# Designing a minibinder for a Bacillaceae nucleotidyltransferase domain

The surface this binder covers is a largely hydrophobic stretch of beta strand, flanked by helices and loops, on a nucleotidyltransferase domain-containing protein from Bacillaceae.

Target sequence: MSRHELRDHNLPKERDKLLQCILNDLTNDPDVLGIYLGGSLAKGNYDRYSDIDLHIIVSPESRNEFIRNKCVRPRKWGTVLFFEGHPSTPVIVSHFDCFVKVDTFYKEPGELTPLSLAVWIESTL

Starting minibinder, 67 residues: PRMFEFNVPASLPVPVLELIERIKGMSDEEAVAYLREFMARQRREVEAAGQDYDRVPQLTFYLFVPN

Predicted complex (target, then binder):
Amino acid sequence: MSRHELRDHNLPKERDKLLQCILNDLTNDPDVLGIYLGGSLAKGNYDRYSDIDLHIIVSPESRNEFIRNKCVRPRKWGTVLFFEGHPSTPVIVSHFDCFVKVDTFYKEPGELTPLSLAVWIESTL
Amino acid sequence: PRMFEFNVPASLPVPVLELIERIKGMSDEEAVAYLREFMARQRREVEAAGQDYDRVPQLTFYLFVPN
């Protein structure tokens, strides 16, 4: 198997390994209540296909701290090549050196409405 | 912390704080049974709204419950 074929063969394994790192980090954080994995439902959204679409449900009093550290915490999960996002939003896109893209959203329990869930539901694999 | 993985339909809200509070007093086996019944209730609600549950997008949810 060529190096390119081996790398392509291992991509689902790299995603699952990264997800396990994410789960291990977050389950040990007392301010994290849970996560859900989702995707985009929006037609024509060219960023709708992330490898992991991560929604982190956090305690309300900690939400701003998670947002302030949104470009820090993903480095605990793996090597980040670069980030995409605006500094003040609850969203950050992390591009890992294993070629997995993680879209991260920080939410409070009260922000789990059907509309916010429906926007990005298609892309988790 | 205890972690429970289950599926939810994208079209319905998830009562995260209520689920955590309910499961705190349960064994792992009781919590799994409770979450299975919760998913069955979610299915019935989707079907009562006239939707085909098998066509409604599903989300993987991980709930973290304190020890």
């Amino acid at each position: 198997m060529s190096r390119h074929e081996l790398r392509d063969h291992n991509l689902p394994k790299e995603r699952d390994k990264l997800l396990q790192c994410i789960l291990n980090d977050l389950t040990n954080d007392p301010d994290v209540l849970g996560i859900y994995l989702g995707g985009s439902l929006a037609k024509g959204n060219y960023d709708r296909y992330s490898d992991i679409d991560l929604h982190i449900i956090v305690s309300p009093e900690s939400r701003n701290e998670f947002i302030r550290n949104k470009c820090v915490r993903p480095r605990k999960w793996g090597t980040v090549l670069f980030f995409e996002g605006h500094p003040s939003t609850p969203v950050i896109v992390s591009h890992f050196d294993c070629f997995v893209k993680v879209d991260t959203f920080y939410k409070e329990p009260g922000e789990l409405t059907p509309l916010s869930l429906a926007v990005w539901i298609e892309s988790t694999l | 912390p205890r972690m429970f993985e289950f599926n939810v339909p994208a079209s319905l809200p998830v009562p995260v704080l209520e689920l955590i509070e309910r499961i705190k007093g349960m064994s792992d086996e009781e919590a799994v049974a409770y979450l299975r019944e919760f998913m069955a209730r979610q299915r019935r609600e989707v079907e009562a709204a006239g939707q085909d549950y098998d066509r409604v997008p599903q989300l993987t949810f991980y709930l973290f419950v304190p020890n």

The binder's second strand pairs with the target, making backbone hydrogen bonds to target L33, I35 and L37. Each step tries one or more swaps on the template, the best design so far. Residues belong to the binder unless marked as the target's. Every structure, gain, loss and tie here is computed rather than measured.

Step 1. F61, on the second strand, rests against target Y36 and I57. Is F61Y affinity-enhancing, affinity-reducing or affinity-neutral? Prediction: strongly affinity-reducing. The variant has no reliable pose, perhaps because the added hydroxyl is costly to bury. The template stays.

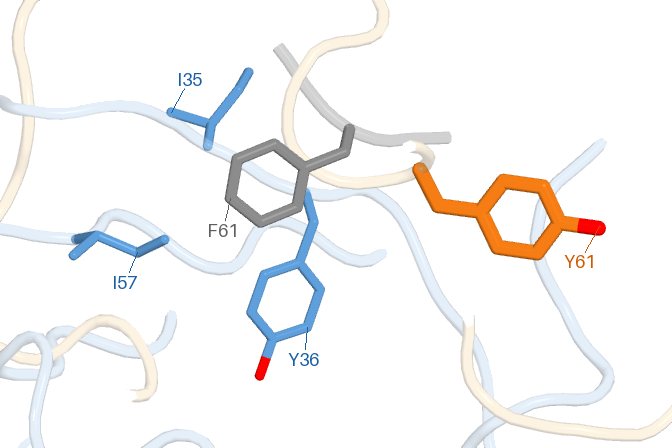
F61Y laid onto the earlier pose, with the old side chain gray, the new one orange, and target I35, Y36 and I57 blue. Here and below, any dashes link polar atoms that lie close in one sampled model; the description keeps to bonds found in a majority of the models.

Step 2. P1 grazes target T27 and N28, while N7, on the first strand, has no lasting contact. Is P1N/N7T a stronger or weaker binder than the template? Prediction: stronger. N1 hydrogen-bonds to the backbone of target T27, which a proline side chain cannot do. That may help, though neither swap is tested alone. Both enter the template.

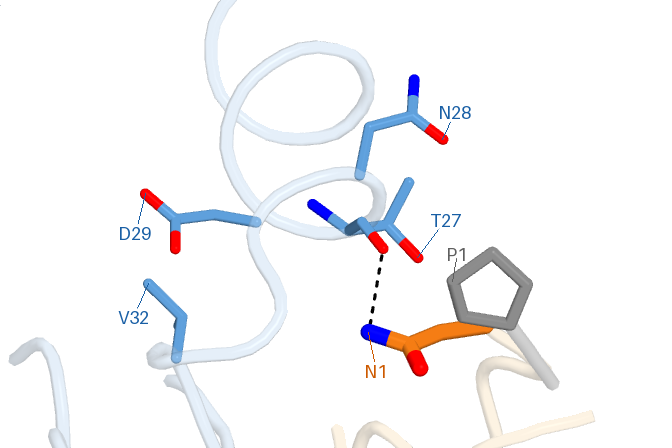
P1N beside target T27, N28, D29 and V32.

Step 3. R22, in the first helix, has no regular partner on the target. Would R22E raise or lower binding? Prediction: neither; binding likely stays unchanged. E22 finds no partner either, which may be why reversing the charge matters little. The template keeps R22.

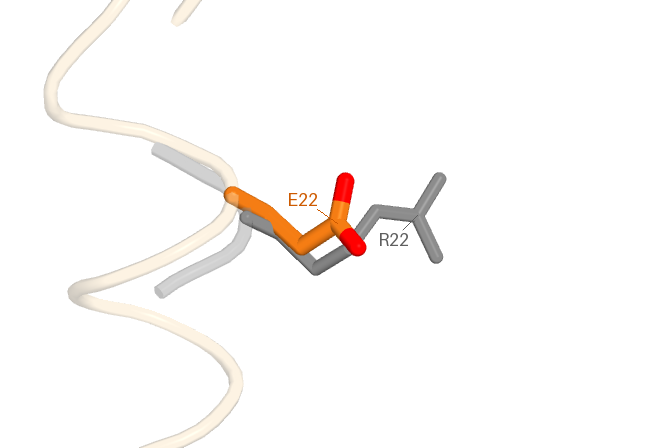
R22E, with no target residue near enough to draw.

Step 4. Loop residue P13 leans on target T113. Claim: P13T improves on the template. Agree or disagree? Prediction: disagree; it is about equal. The pose shifts and threonine meets target L112 and T113, with no evident benefit. P13 stays.

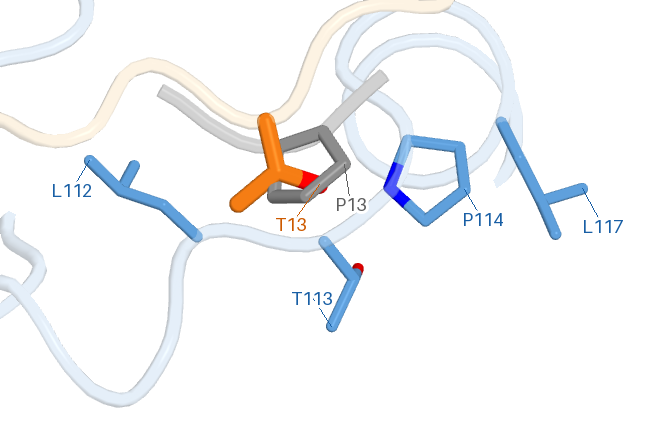
P13T with target L112, T113, P114 and L117.

Step 5. In the same loop, L12 brushes target L117. Which way does affinity move with L12Y? Prediction: nowhere; it stays about level. Tyrosine makes no steady contact, and L59 loses touch with target G38, suggesting that neither lost contact carries much weight. The swap is dropped.

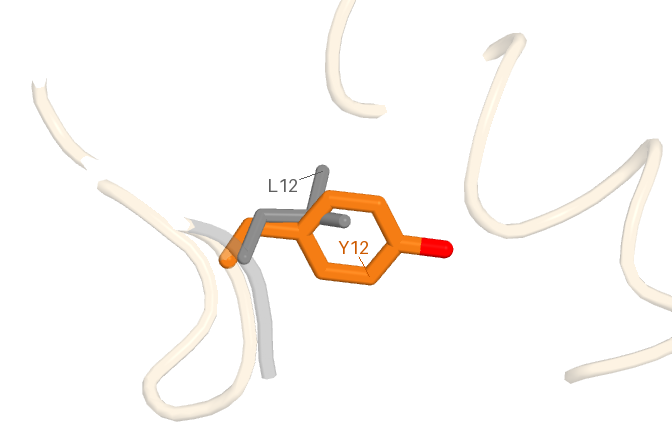
L12Y, with the old binder laid onto the new pose and no target residue close enough to show.

Step 6. Like L12, loop residue A10 only skims target L117. Does A10I/L12K count as enhancing, reducing or neutral for affinity? Prediction: neutral. I10 settles against target L117, A118 and I121, while K12 grazes target P114 and L117. Packing also grows elsewhere, so the contacts do not explain the tie. Neither swap is kept.

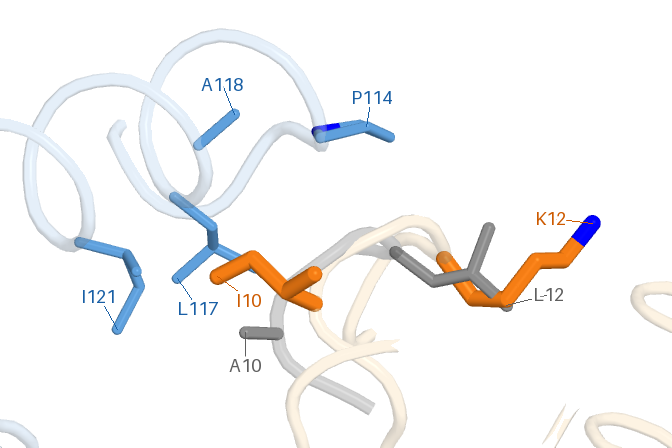
A10I/L12K near target P114, L117, A118 and I121.

Step 7. L19, in the first helix, makes no steady target contact. Is L19I stronger or weaker than the template? Prediction: stronger, and it becomes the template. I19 also stays off the target, but V14 gains a backbone hydrogen bond to target L112, V16 packs against that same residue, and L59 reaches target L117. Contacts from L59 to target G38 and from F64 to target I35 disappear. Beta-branched isoleucine may act indirectly, adjusting how the helix and preceding loop sit.

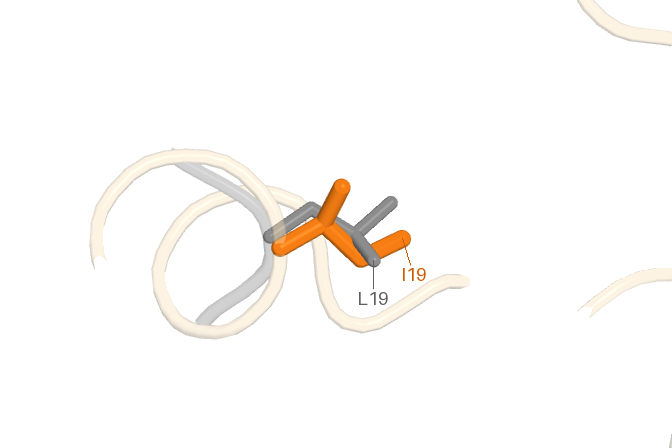
L19I, with no target residue within drawing range.

Step 8. N1 hydrogen-bonds to the backbone of target T27. Should N1R raise or lower binding? Prediction: raise it, most likely. R1 bonds to the backbone of target L26, T27, D29 and V32. Arginine's reach and hydrogen-bond donors plausibly suit the carbonyls exposed where the target helix ends. V16 also gains target I57 and P109, while I20 leaves target L33. R1 joins the template.

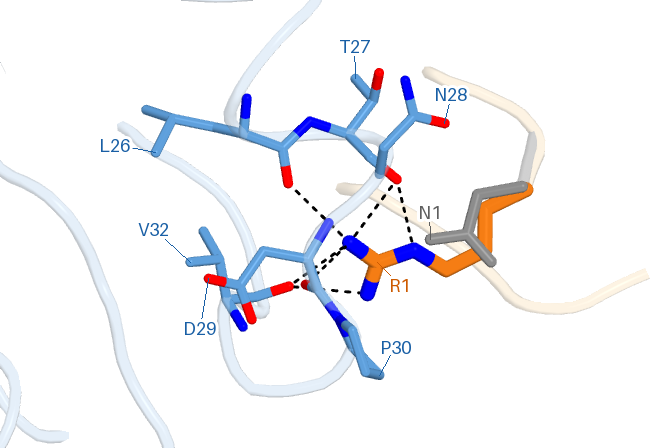
N1R among target L26, T27, D29 and V32.

Step 9. Helix residue L17 rests on target P109, and strand residue L63 lightly touches target L33, G34 and I57. Claim: L17F/L63F binds better. Agree or disagree? Prediction: disagree; it binds far worse. F17 adds target L33 and F63 remains marginal, while V14 loses its bond to target L112. The larger rings may disturb the fit, but their effects cannot be separated. Both are discarded.

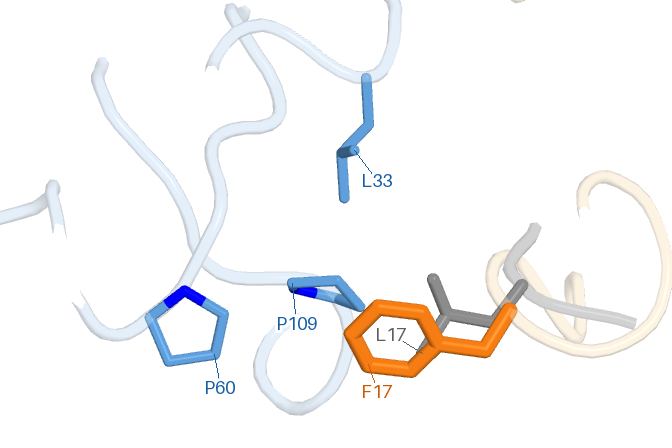
L17F with target L33, P60 and P109.

Step 10. R1 engages the backbone of target L26, T27, D29 and V32. Where does R1Y take affinity? Prediction: sharply downward. Tyrosine merely brushes target T27 and P30, the pose shifts, and V16 loses target I57 and P109. Bulk apparently cannot replace arginine's hydrogen bonds, so R1 stays.

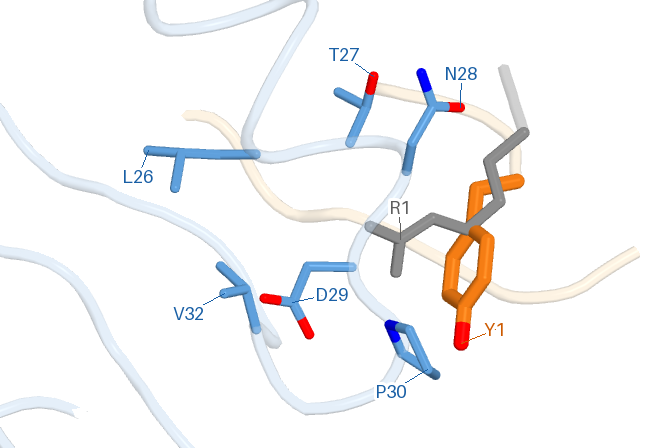
R1Y beside target L26, T27, D29, P30 and V32.

Step 11. R1 bonds to the end of the target helix, and F61 sits against target Y36 and I57. Is R1A/F61K enhancing, reducing or neutral for affinity? Prediction: greatly reducing, and the template stands. No dependable pose emerges. Alanine removes arginine's donors while lysine brings charge to a hydrophobic site, and either or both could be responsible.

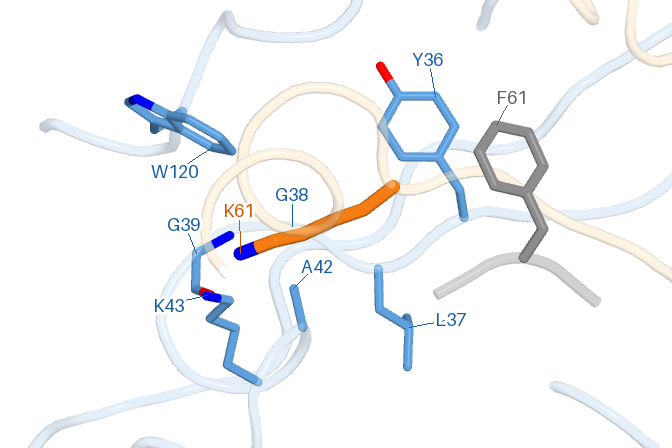
F61K laid onto the earlier pose, near target Y36, L37, G38 and W120.

Step 12. L59, on the second strand, contacts target Y36 and L117. Is L59P a stronger or weaker binder? Prediction: weaker, so L59 remains. Proline retains both partners, and A10 gains a backbone hydrogen bond to target L115. However, P13 loses target P114, and V16 loses target I57 and P109. Proline's constrained backbone suits strands poorly and may force this rearrangement.

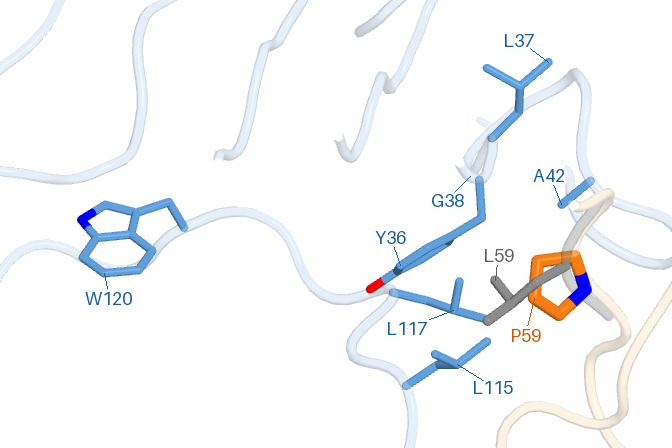
L59P with target Y36, L37, L115 and L117.

Step 13. Loop residue S11 just reaches target P114. Would S11A be expected to raise or lower binding? Prediction: lower it, most likely. A11 and V56 both meet target W120, but P13 leaves target P114, V14 loses its bond to target L112, and V16 leaves target P109. Serine may favor a loop shape that supports those contacts, and it stays.

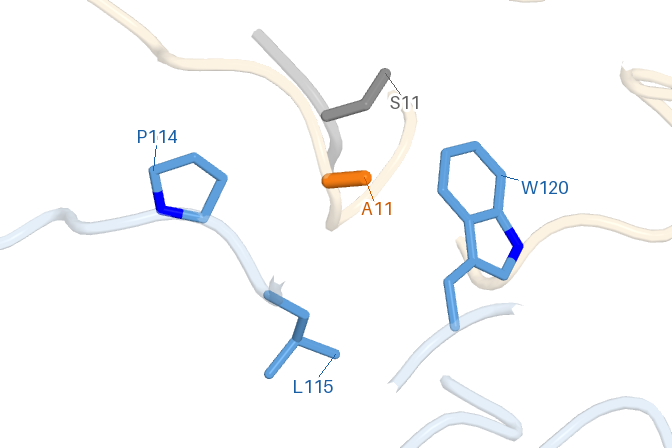
S11A near target P114, L115 and W120.

Step 14. F61 touches target Y36 and I57, while F64, further along the strand, nestles among target L26, T27, V32, L33 and G34. Claim: F61V/F64W beats the template. Agree or disagree? Prediction: disagree; it binds worse. W64 adds target L23 and I35 and a hydrogen bond to target T27, but V61 loses target I57, and V14 its bond to target L112. Valine may be too short or tryptophan too bulky. Neither is kept.

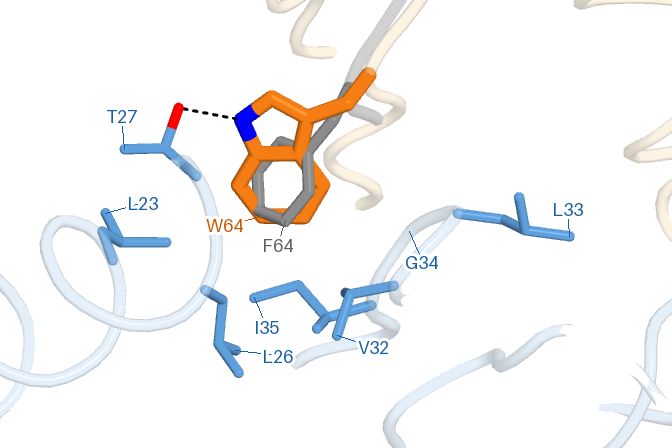
F64W among target L23, L26, T27, V32 and I35.

Step 15. Strand residue Y62 lies against target L23, I35 and L37. Which direction does affinity move with Y62M? Prediction: nowhere much. Methionine gives up target L37 but keeps the other packing and the backbone bond to target I35, suggesting that a flexible hydrophobic chain can stand in for the ring. The template retains Y62.

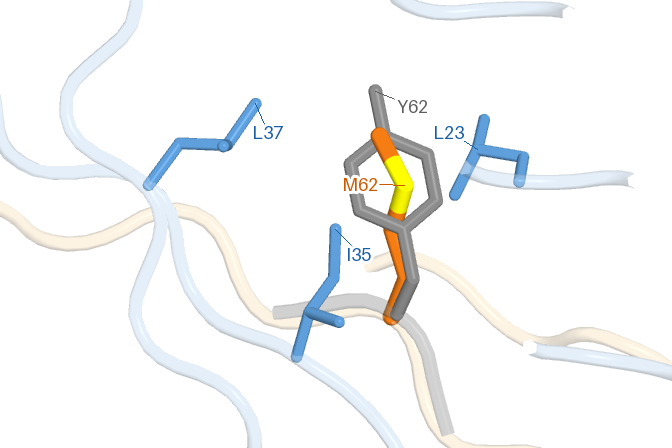
Y62M against target L23, I35 and L37.

Step 16. L17 touches target P109, and L59 touches target Y36 and L117. Is L17R/L59V affinity-enhancing, reducing or neutral? Prediction: reducing, and the pair is dropped. R17 still reaches target P109, but V59 trades its partners for target P114. P13 loses target P114, and V16 loses target P109. Shortening position 59 may loosen the fit, though the new charge could also contribute.

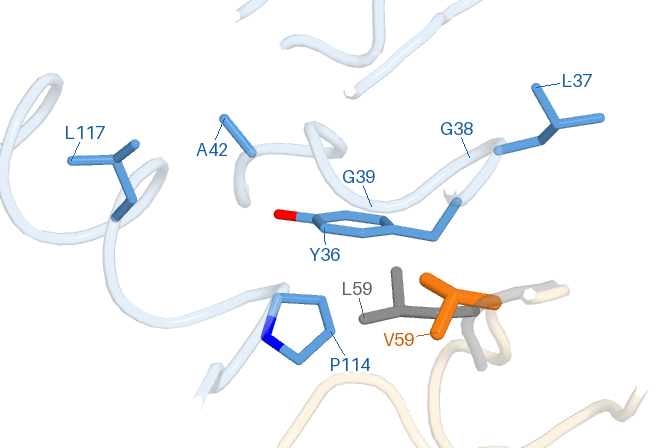
L59V with target Y36, P114 and L117.

The best design overall comes from step 8. It carries P1R/N7T/L19I and is predicted to bind far better than the start.

Final sequence: RRMFEFTVPASLPVPVLEIIERIKGMSDEEAVAYLREFMARQRREVEAAGQDYDRVPQLTFYLFVPN

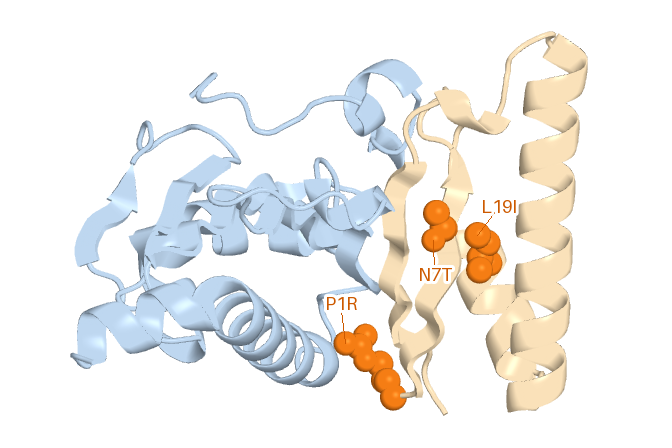
The final complex, with the target pale blue, the binder pale orange, and side chains that differ from the start as orange spheres.

What does this target want? The predictions favor a paired strand, with T60, Y62 and F64 bonding to the backbone of target L37, I35 and L33. Along it they favor hydrophobic side chains: leucine at 59, phenylalanine at 61 and 64, and tyrosine or methionine at 62. Position 1 does best with arginine reaching the target backbone. P13, V14, V16 and L17 cover the target's P109 to P114 region, apparently helped indirectly by S11 and I19.

The predictions disfavor tyrosine at 1 or 61, proline at 59 and alanine at 11. The other swaps at 17, 59, 61, 63 and 64 lose only as parts of pairs, so those warnings are less certain, while the swaps tried at 10, 12, 13 and 22 change little. Several weaker variants gain new contacts while shedding those of P13, V14 or V16, so the predictions favor protecting that patch over reaching for more surface.